Notebook on a nanobody against bacterial ribosomal protein bL17

The most distinctive residue at this site is a tryptophan on a helix of the target, the large ribosomal subunit protein bL17 from bacteria. Acidic residues lie around it, and a strand with a basic neighbor borders the same site. The binder is a nanobody, altered one step at a time, with each step tried on the best design so far, called the current lead. Every structure, contact and effect on binding described here is a model's reasonable guess, not a laboratory measurement.

Target sequence: MPRPRKGKRLGGSASHQKAILSNLTEALIWDEQITTTLTKAKVLRPYAEKIITKARRGDLHSRRLVLRHLSDLEVITKLFDEIAPRYKERPGGYTRIVKLGPRRGDNAEMAMIELV
Starting nanobody sequence: DVQLVESGGGLVQPGGSLRLSCAASGRDFSDDAMGWFRQAPGKEREFVVAIKDDVITKDAVSLEGRFTISRDNAKNTVYLQINSLRPEDTAVYYCASSLRRGFAKLNRENAYDYWGQGTLVTVSS

Predicted structure:
């Protein structure tokens, strides 16, 4: 039985939360800018930045570590060949969140998250 | 009998605004990714914006935030609000839907399973 995590959850089981974060990370790497709820952006930021930090090493071991989180090979290739090299001299802070205010309808707080 | 029907196109002045609609029918589209593409005369069709659940992806650099997607699942309808219209926005605008489960690569035409017929937007010069 998995122990509950402290902190923000996106819903459902731990494997469902990981699937959502995995999918969001792939979208962020591919599009370099996405808009979603502020809650999702805040949970996504540390998850995605940890993956980018792993990718900065660029070796086979780091690819194996990233494959535990991401499955789209084109996205992983972009991460290692294009995205991570940008941050070679930057030990963190690869993303920026901009609050966009509530959307119409349900007034959910929206945010843009982007690679810097 | 899945069908997507765009409407709301027309002739507008530069600096104006339009709201395009995409009415979906044949089943519930709430779980689909929905995207807007456009094709200017003599050019390849290009991605504008997509939404799946509460995640939006767009071509932010070339469109400068002038395009806003929204959806109303109760009406099975997706909207594209276009502000600050420019002559280069003149194009046929297409709605498309995707059965994909993830959020990545929705900027690719081959991500989409169903397409509407398009609605023409003309921005006068």
């Amino acid at each position: 039985m998995p122990r509950p995590r402290k902190g923000k959850r996106l819903g459902g089981s731990a494997s469902h939360q990981k699937a959502i974060l995995s999918n969001l990370t792939e979208a962020l790497i591919w599009d370099e800018q996405i808009t979603t709820t502020l809650t999702k952006a805040k949970v996504l930021r540390p998850y995605a930045e940890k993956i980018i930090t792993k990718a900065r090493r660029g070796d086979l071991h780091s690819r194996r570590l990233v494959l535990r989180h991401l499955s789209d090979l084109e996205v992983i290739t972009k991460l290692f060949d294009e995205i991570a090299p940008r941050y070679k001299e930057r030990p963190g802070g690869y993303t920026r969140i901009v609050k966009l205010g509530p959307r119409r309808g349900d007034n959910a707080e929206m945010a843009m998250i982007e690679l810097v | 009998d899945v069908q997507l029907v765009e409407s709301g196109g027309g002739l507008v002045q530069p600096g104006g605004s339009l709201r395009l609609s995409c009415a979906a029918s044949g089943r519930d589209f709430s779980d689909d990714a929905m995207g807007w593409f456009r094709q200017a005369p003599g050019k390849e069709r290009e991605f504008v914006v997509a939404i799946k659940d509460d995640v939006i992806t767009k071509d932010a650099v070339s469109l400068e935030g002038r395009f806003t997607i929204s959806r109303d699942n109760a009406k099975n309808t997706v909207y594209l609000q276009i502000n600050s219209l420019r002559p280069e926005d003149t194009a046929v605008y297409y709605c498309a839907s995707s059965l994909r489960r993830g959020f990545a690569k929705l900027n690719r035409e081959n991500a989409y399973d169903y397409w509407g017929q398009g609605t023409l937007v003309t921005v006068s010069s």

Numbering runs sequentially along each chain as shown. The tryptophan is the target's W30. In the starting model, three residues of the binder's third loop (CDR3) met it: K105, N107 and R108. K105 also formed salt bridges with the target's D72 and E74, and R108 formed one with E74. Earlier in that loop, F103 lay against the target's N23 and L24, and A104 against E26 and A27. The second loop (CDR2) covered the strand: D54 paired with the target's K40, I56 shared backbone hydrogen bonds with T35, and V55 and T57 rested on nearby side chains.

Step 1 was the substitution K to W at position 105, in CDR3. It is predicted to bind far worse, so the starting design remained the current lead. The binder's K105 had touched the target's W30 and E74 and formed salt bridges with D72 and E74; W105 kept only a faint contact with D72. The likely reason is charge: tryptophan is neutral and cannot pair with the two acids. Neighboring A104 gained contact with W30, which evidently did not compensate.

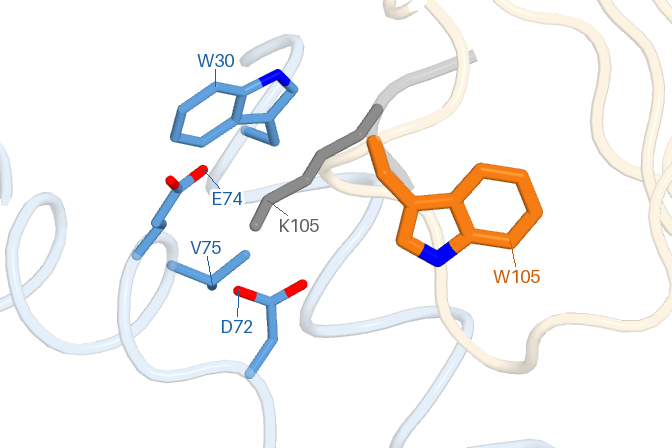
K to W at position 105 of the binder, old side chain gray and new one orange, with the target's W30, D72, E74 and V75 in blue. The close-ups each come from a single predicted structure, whose polar contacts are dashed; the description keeps to bonds found in a majority of the models.

Step 2 combined V to K at position 55, in CDR2, with F to P at position 103, in CDR3. The pair is a far poorer predicted binder, and the lead was kept. V55 had rested on the target's L24 and I34, and F103 on N23 and L24; the model could place neither replacement with confidence. Putting a charge at one greasy contact and removing an aromatic ring from another may both have hurt, but the step cannot divide the blame.

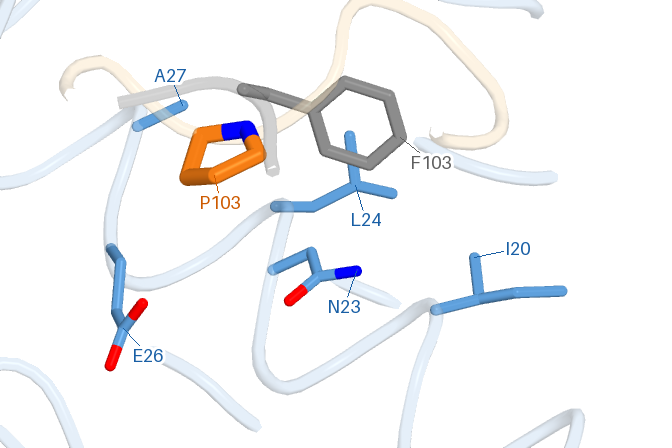
F to P at position 103 of the binder, with the target's I20, N23, L24, E26 and A27.

Step 3 was R to G at position 108, in CDR3. Predicted affinity decreases, and the change was dropped. The binder's R108 had lain against the target's W30 and formed a salt bridge with E74, whereas G108 made no lasting contact. Glycine has no side chain with which to reach either residue, which probably accounts for the loss.

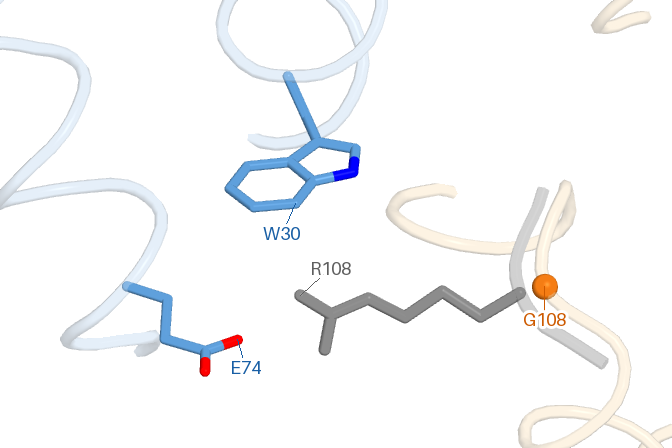
R to G at position 108 of the binder, with the target's W30 and E74.

Step 4 made two substitutions in CDR2, D to N at position 54 and I to F at position 56. Together they are expected to reduce affinity greatly, so neither was carried forward. D54 had paired with the target's K40, touched T37 and made a backbone hydrogen bond to T36, while I56 had joined T35 backbone to backbone. Neither new residue settled into a pose the model trusted. Asparagine lacks the negative charge that suits K40, though the larger phenylalanine may be equally to blame.

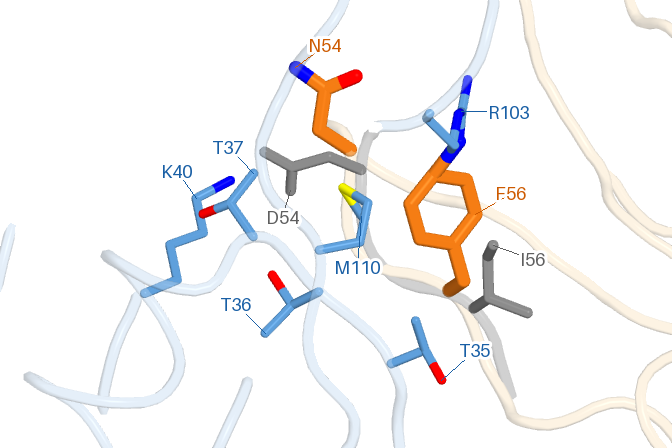
D to N at position 54 and I to F at position 56 of the binder, with the target's T35, T36, T37, K40, R103 and M110.

Step 5 was N to R at position 107, in CDR3. Predicted affinity is about unchanged, and the current lead stayed in place. The binder's N107 had a hydrogen bond to the target's W30; R107 instead formed a salt bridge with D31. T57 of the binder lost its own contact with D31. The new charge pairing was probably offset by what was given up.

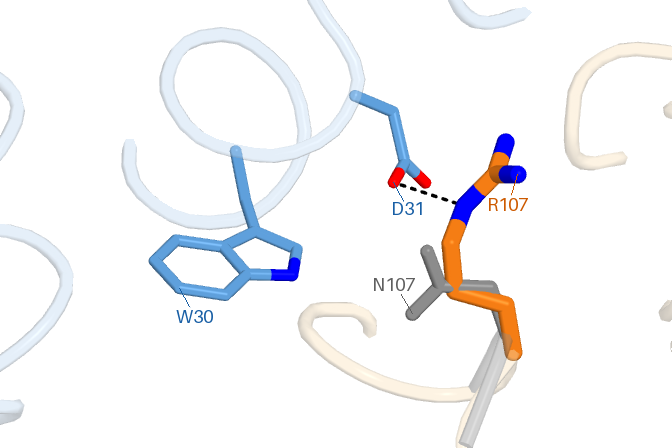
N to R at position 107 of the binder, with the target's W30 and D31.

Step 6 returned to position 108 with R to V. This version is a poorer predicted binder and was set aside. V108 made no stable contact with the target, so both the touch on W30 and the salt bridge with E74 were gone. Valine is greasy but uncharged, and so cannot replace arginine's pairing with the acid.

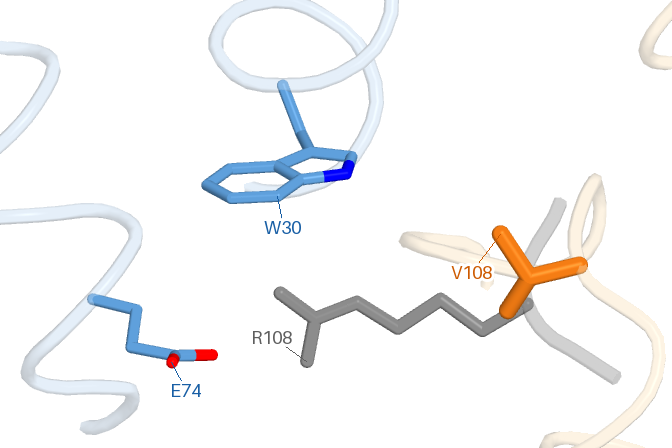
R to V at position 108 of the binder, with the target's W30 and E74.

Step 7 was R to H, again at position 108. It is predicted to bind far worse, and R108 stayed. H108 still lay against the target's W30, and A104 of the binder gained contact there too, but the salt bridge with E74 disappeared. Losing that charge pair probably matters, since histidine is often neutral. The contacts do not show why this version fell further than glycine or valine.

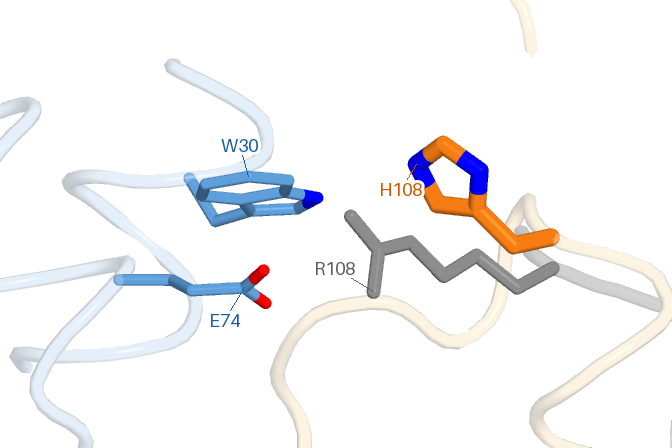
R to H at position 108 of the binder, with the target's W30 and E74.

Step 8 was T to I at position 57, in CDR2. Predicted affinity increases, and the design with I57 became the current lead. T57 had touched the target's D31 and I34; I57 kept only D31, and K105 of the binder lost its packing against E74. Counted as contacts, this looks like a loss, so they do not explain the gain. The larger nonpolar surface of isoleucine may help.

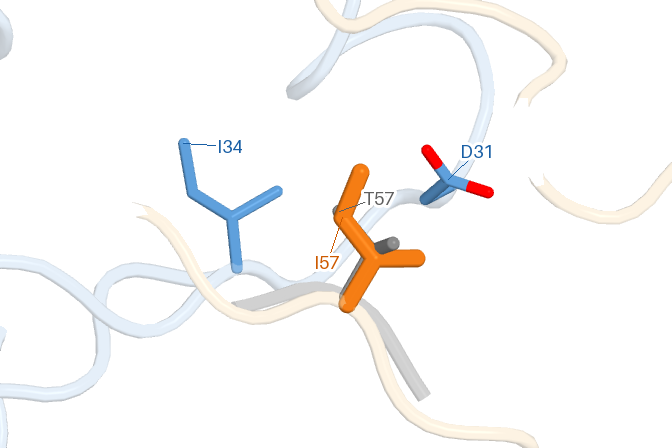
T to I at position 57 of the binder, with the target's D31 and I34.

Step 9 paired A to M at position 104 with N to I at position 107, both in CDR3. The combination is a far poorer predicted binder, and the lead with I57 was retained. A104 had touched the target's E26, and N107 had held its hydrogen bond to W30; the model was unsure where either new side chain would sit. Isoleucine's side chain cannot hydrogen bond, and methionine is much bulkier than alanine, but the two effects cannot be separated.

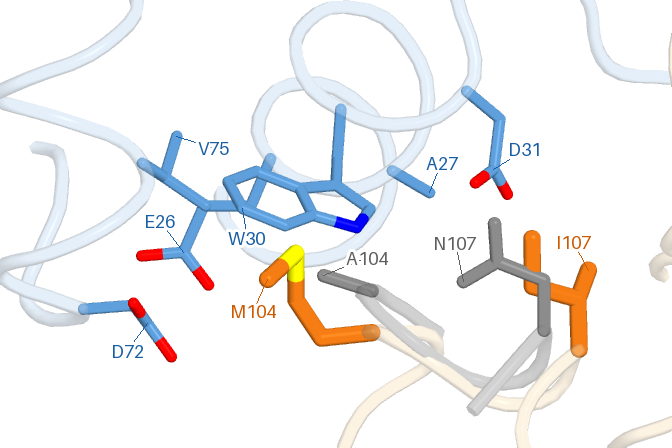
A to M at position 104 and N to I at position 107 of the binder, with the target's E26, A27, W30, D31, D72 and V75.

Step 10 joined A to G at position 33, in CDR1, with R to K at position 101, in CDR3. The pair is expected to leave affinity about the same, and it was not carried forward. Residue 33 had no lasting target contact before or after, and residue 101 only grazed the target's N23 in both versions. K105 of the binder regained its packing on E74. Small changes at the edge of the contact, one of them keeping its positive charge, fit a flat result.

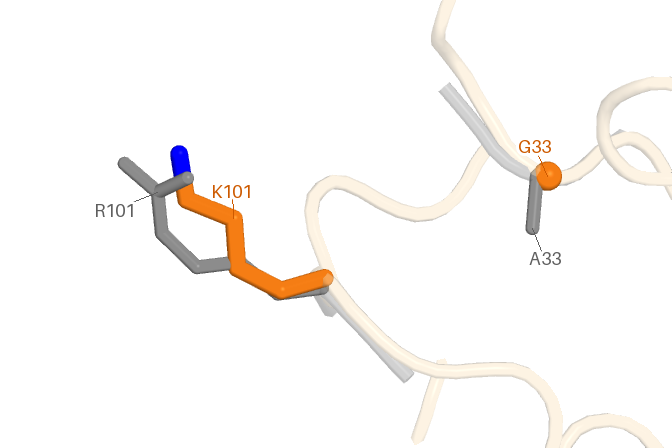
R to K at position 101 and A to G at position 33 of the binder, with no target residue close enough to be drawn.

Step 11 was G to Q at position 102, in CDR3. The new version is a better predicted binder and became the current lead, carrying I57 and Q102. Residue 102 itself still made only slight contact with the target's N23. Its neighbors changed more: R101 and F103 of the binder each gained a backbone hydrogen bond to N23. Glycine is unusually flexible, so replacing it may have steadied this stretch of the loop.

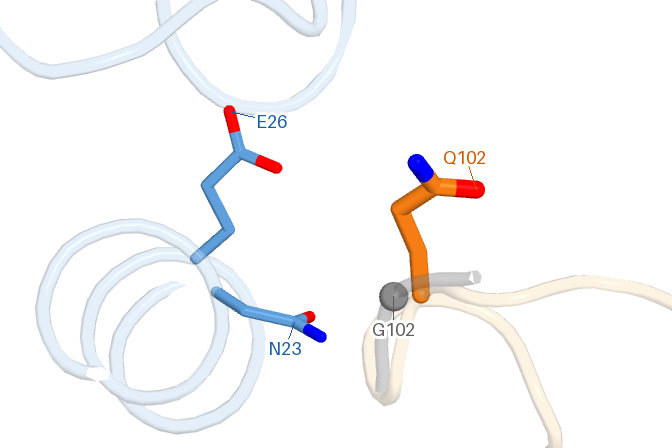
G to Q at position 102 of the binder, with the target's N23 and E26.

Step 12 was I to N at position 57. Predicted affinity decreases, and I57 was kept. N57 exchanged isoleucine's packing on the target's D31 for a hydrogen bond to the same residue, while V55 and A104 of the binder gained contacts with L24 and A27. Even so, the polar side chain seems to suit this spot less well than the nonpolar one.

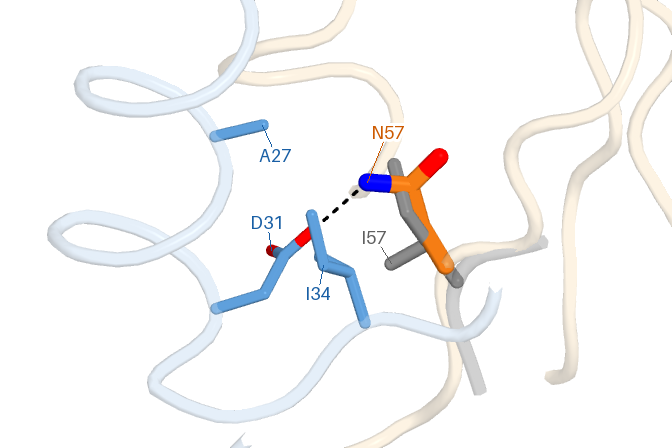
I to N at position 57 of the binder, with the target's A27, D31 and I34.

Step 13 combined F to W at position 103 with R to F at position 108. The double change is predicted to bind worse, and the lead stood. W103 kept the same contacts as F103, a backbone hydrogen bond to the target's N23 and packing on N23 and L24. F108 still lay against W30 but had no salt bridge with E74. The lost charge is the clearer suspect, although the larger ring at 103 cannot be cleared.

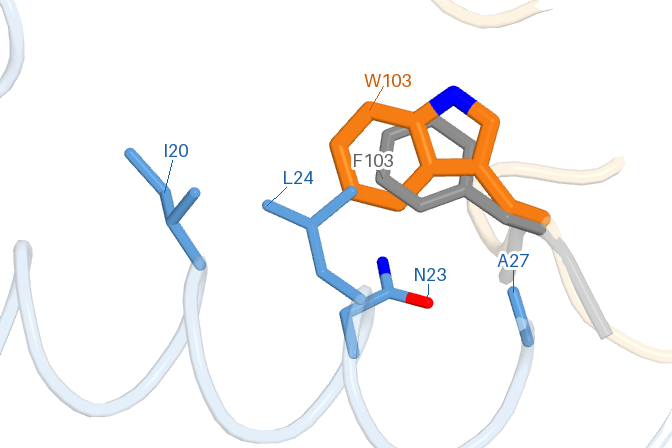
F to W at position 103 of the binder, with the target's I20, N23, L24 and A27.

Step 14 brought together R to K at position 101 and F to Y at position 103. Predicted affinity increases, and both substitutions entered the current lead. Every listed contact stayed: K101 and Y103 each kept a backbone hydrogen bond to the target's N23, and Y103 still packed on N23 and L24. The contacts therefore do not explain the gain. Tyrosine keeps the aromatic ring and adds a polar hydroxyl, which may suit a partly polar patch, but lysine could share the credit.

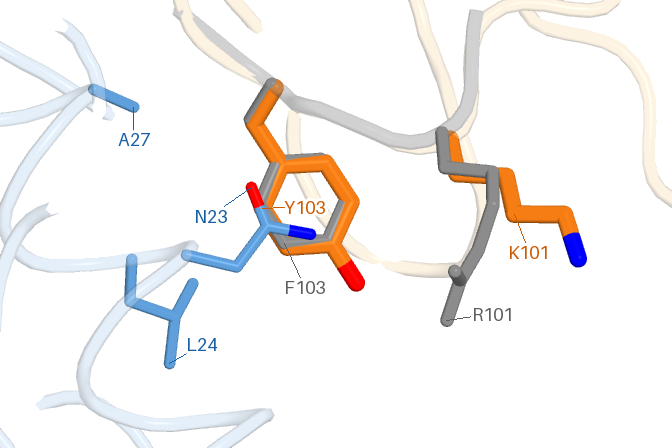
F to Y at position 103 and R to K at position 101 of the binder, with the target's N23, L24 and A27.

Step 15 paired Y to G at position 103 with N to S at position 107. Together they are expected to reduce affinity greatly, and neither was kept. G103 only brushed the target's N23 and A27, having lost the backbone hydrogen bond and the packing on L24. S107 only grazed W30 and D31, without the hydrogen bond N107 had made. Loss of the aromatic ring probably contributed, but serine's share is unknown.

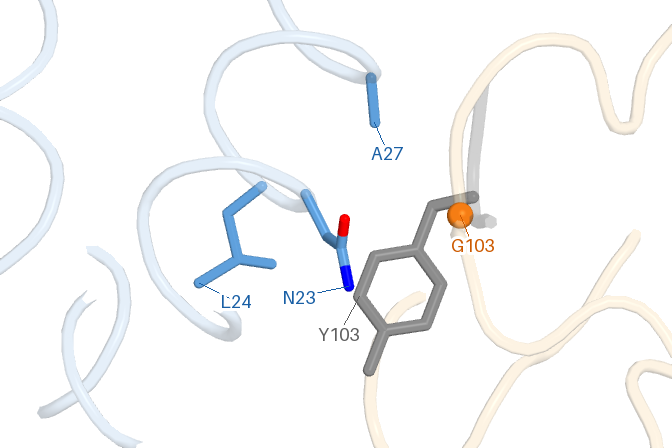
Y to G at position 103 of the binder, with the target's N23, L24 and A27.

The overall best design is therefore the lead from step 14. It differs from the start by I57, K101, Q102 and Y103, and is predicted to bind far better than the starting design.

Final nanobody sequence: DVQLVESGGGLVQPGGSLRLSCAASGRDFSDDAMGWFRQAPGKEREFVVAIKDDVIIKDAVSLEGRFTISRDNAKNTVYLQINSLRPEDTAVYYCASSLRKQYAKLNRENAYDYWGQGTLVTVSS

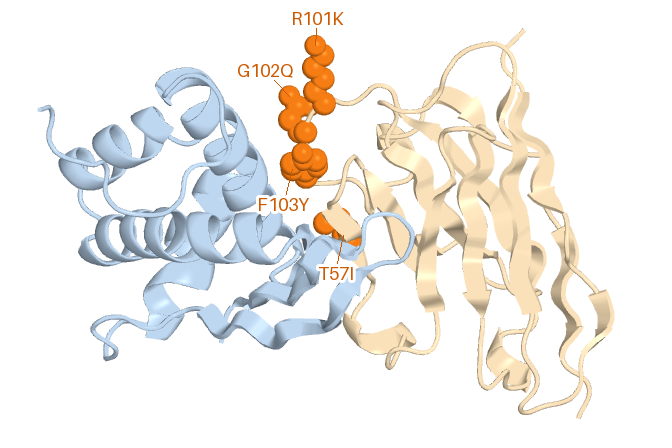
The whole final complex, target pale blue and binder pale orange, with the side chains that differ from the start shown as orange spheres.

For this target, the predictions favor a binder whose CDR3 brings positive charge to the acids beside W30. Position 108 wants arginine: glycine, valine and histidine each lowered predicted affinity alone, and phenylalanine did so alongside another change. Position 105 wants lysine rather than tryptophan, facing D72 and E74. Position 103 appears to want an aromatic ring against N23 and L24, with tyrosine in the best design; proline and glycine appeared only in poor pairs. Glutamine is favored over glycine at 102. At 107, asparagine and arginine came out about equal, while isoleucine and serine remain doubtful because each was tested with a partner. In CDR2, position 57 favors isoleucine over threonine, and over asparagine in a later lead. Keeping D54 near K40, I56 along T35, V55 near L24 and the small A104 beside the helix is the cautious choice, since changes there failed only in combination. Above all, avoid giving up the charge pairs with E74 for greasy or aromatic contact with W30 alone.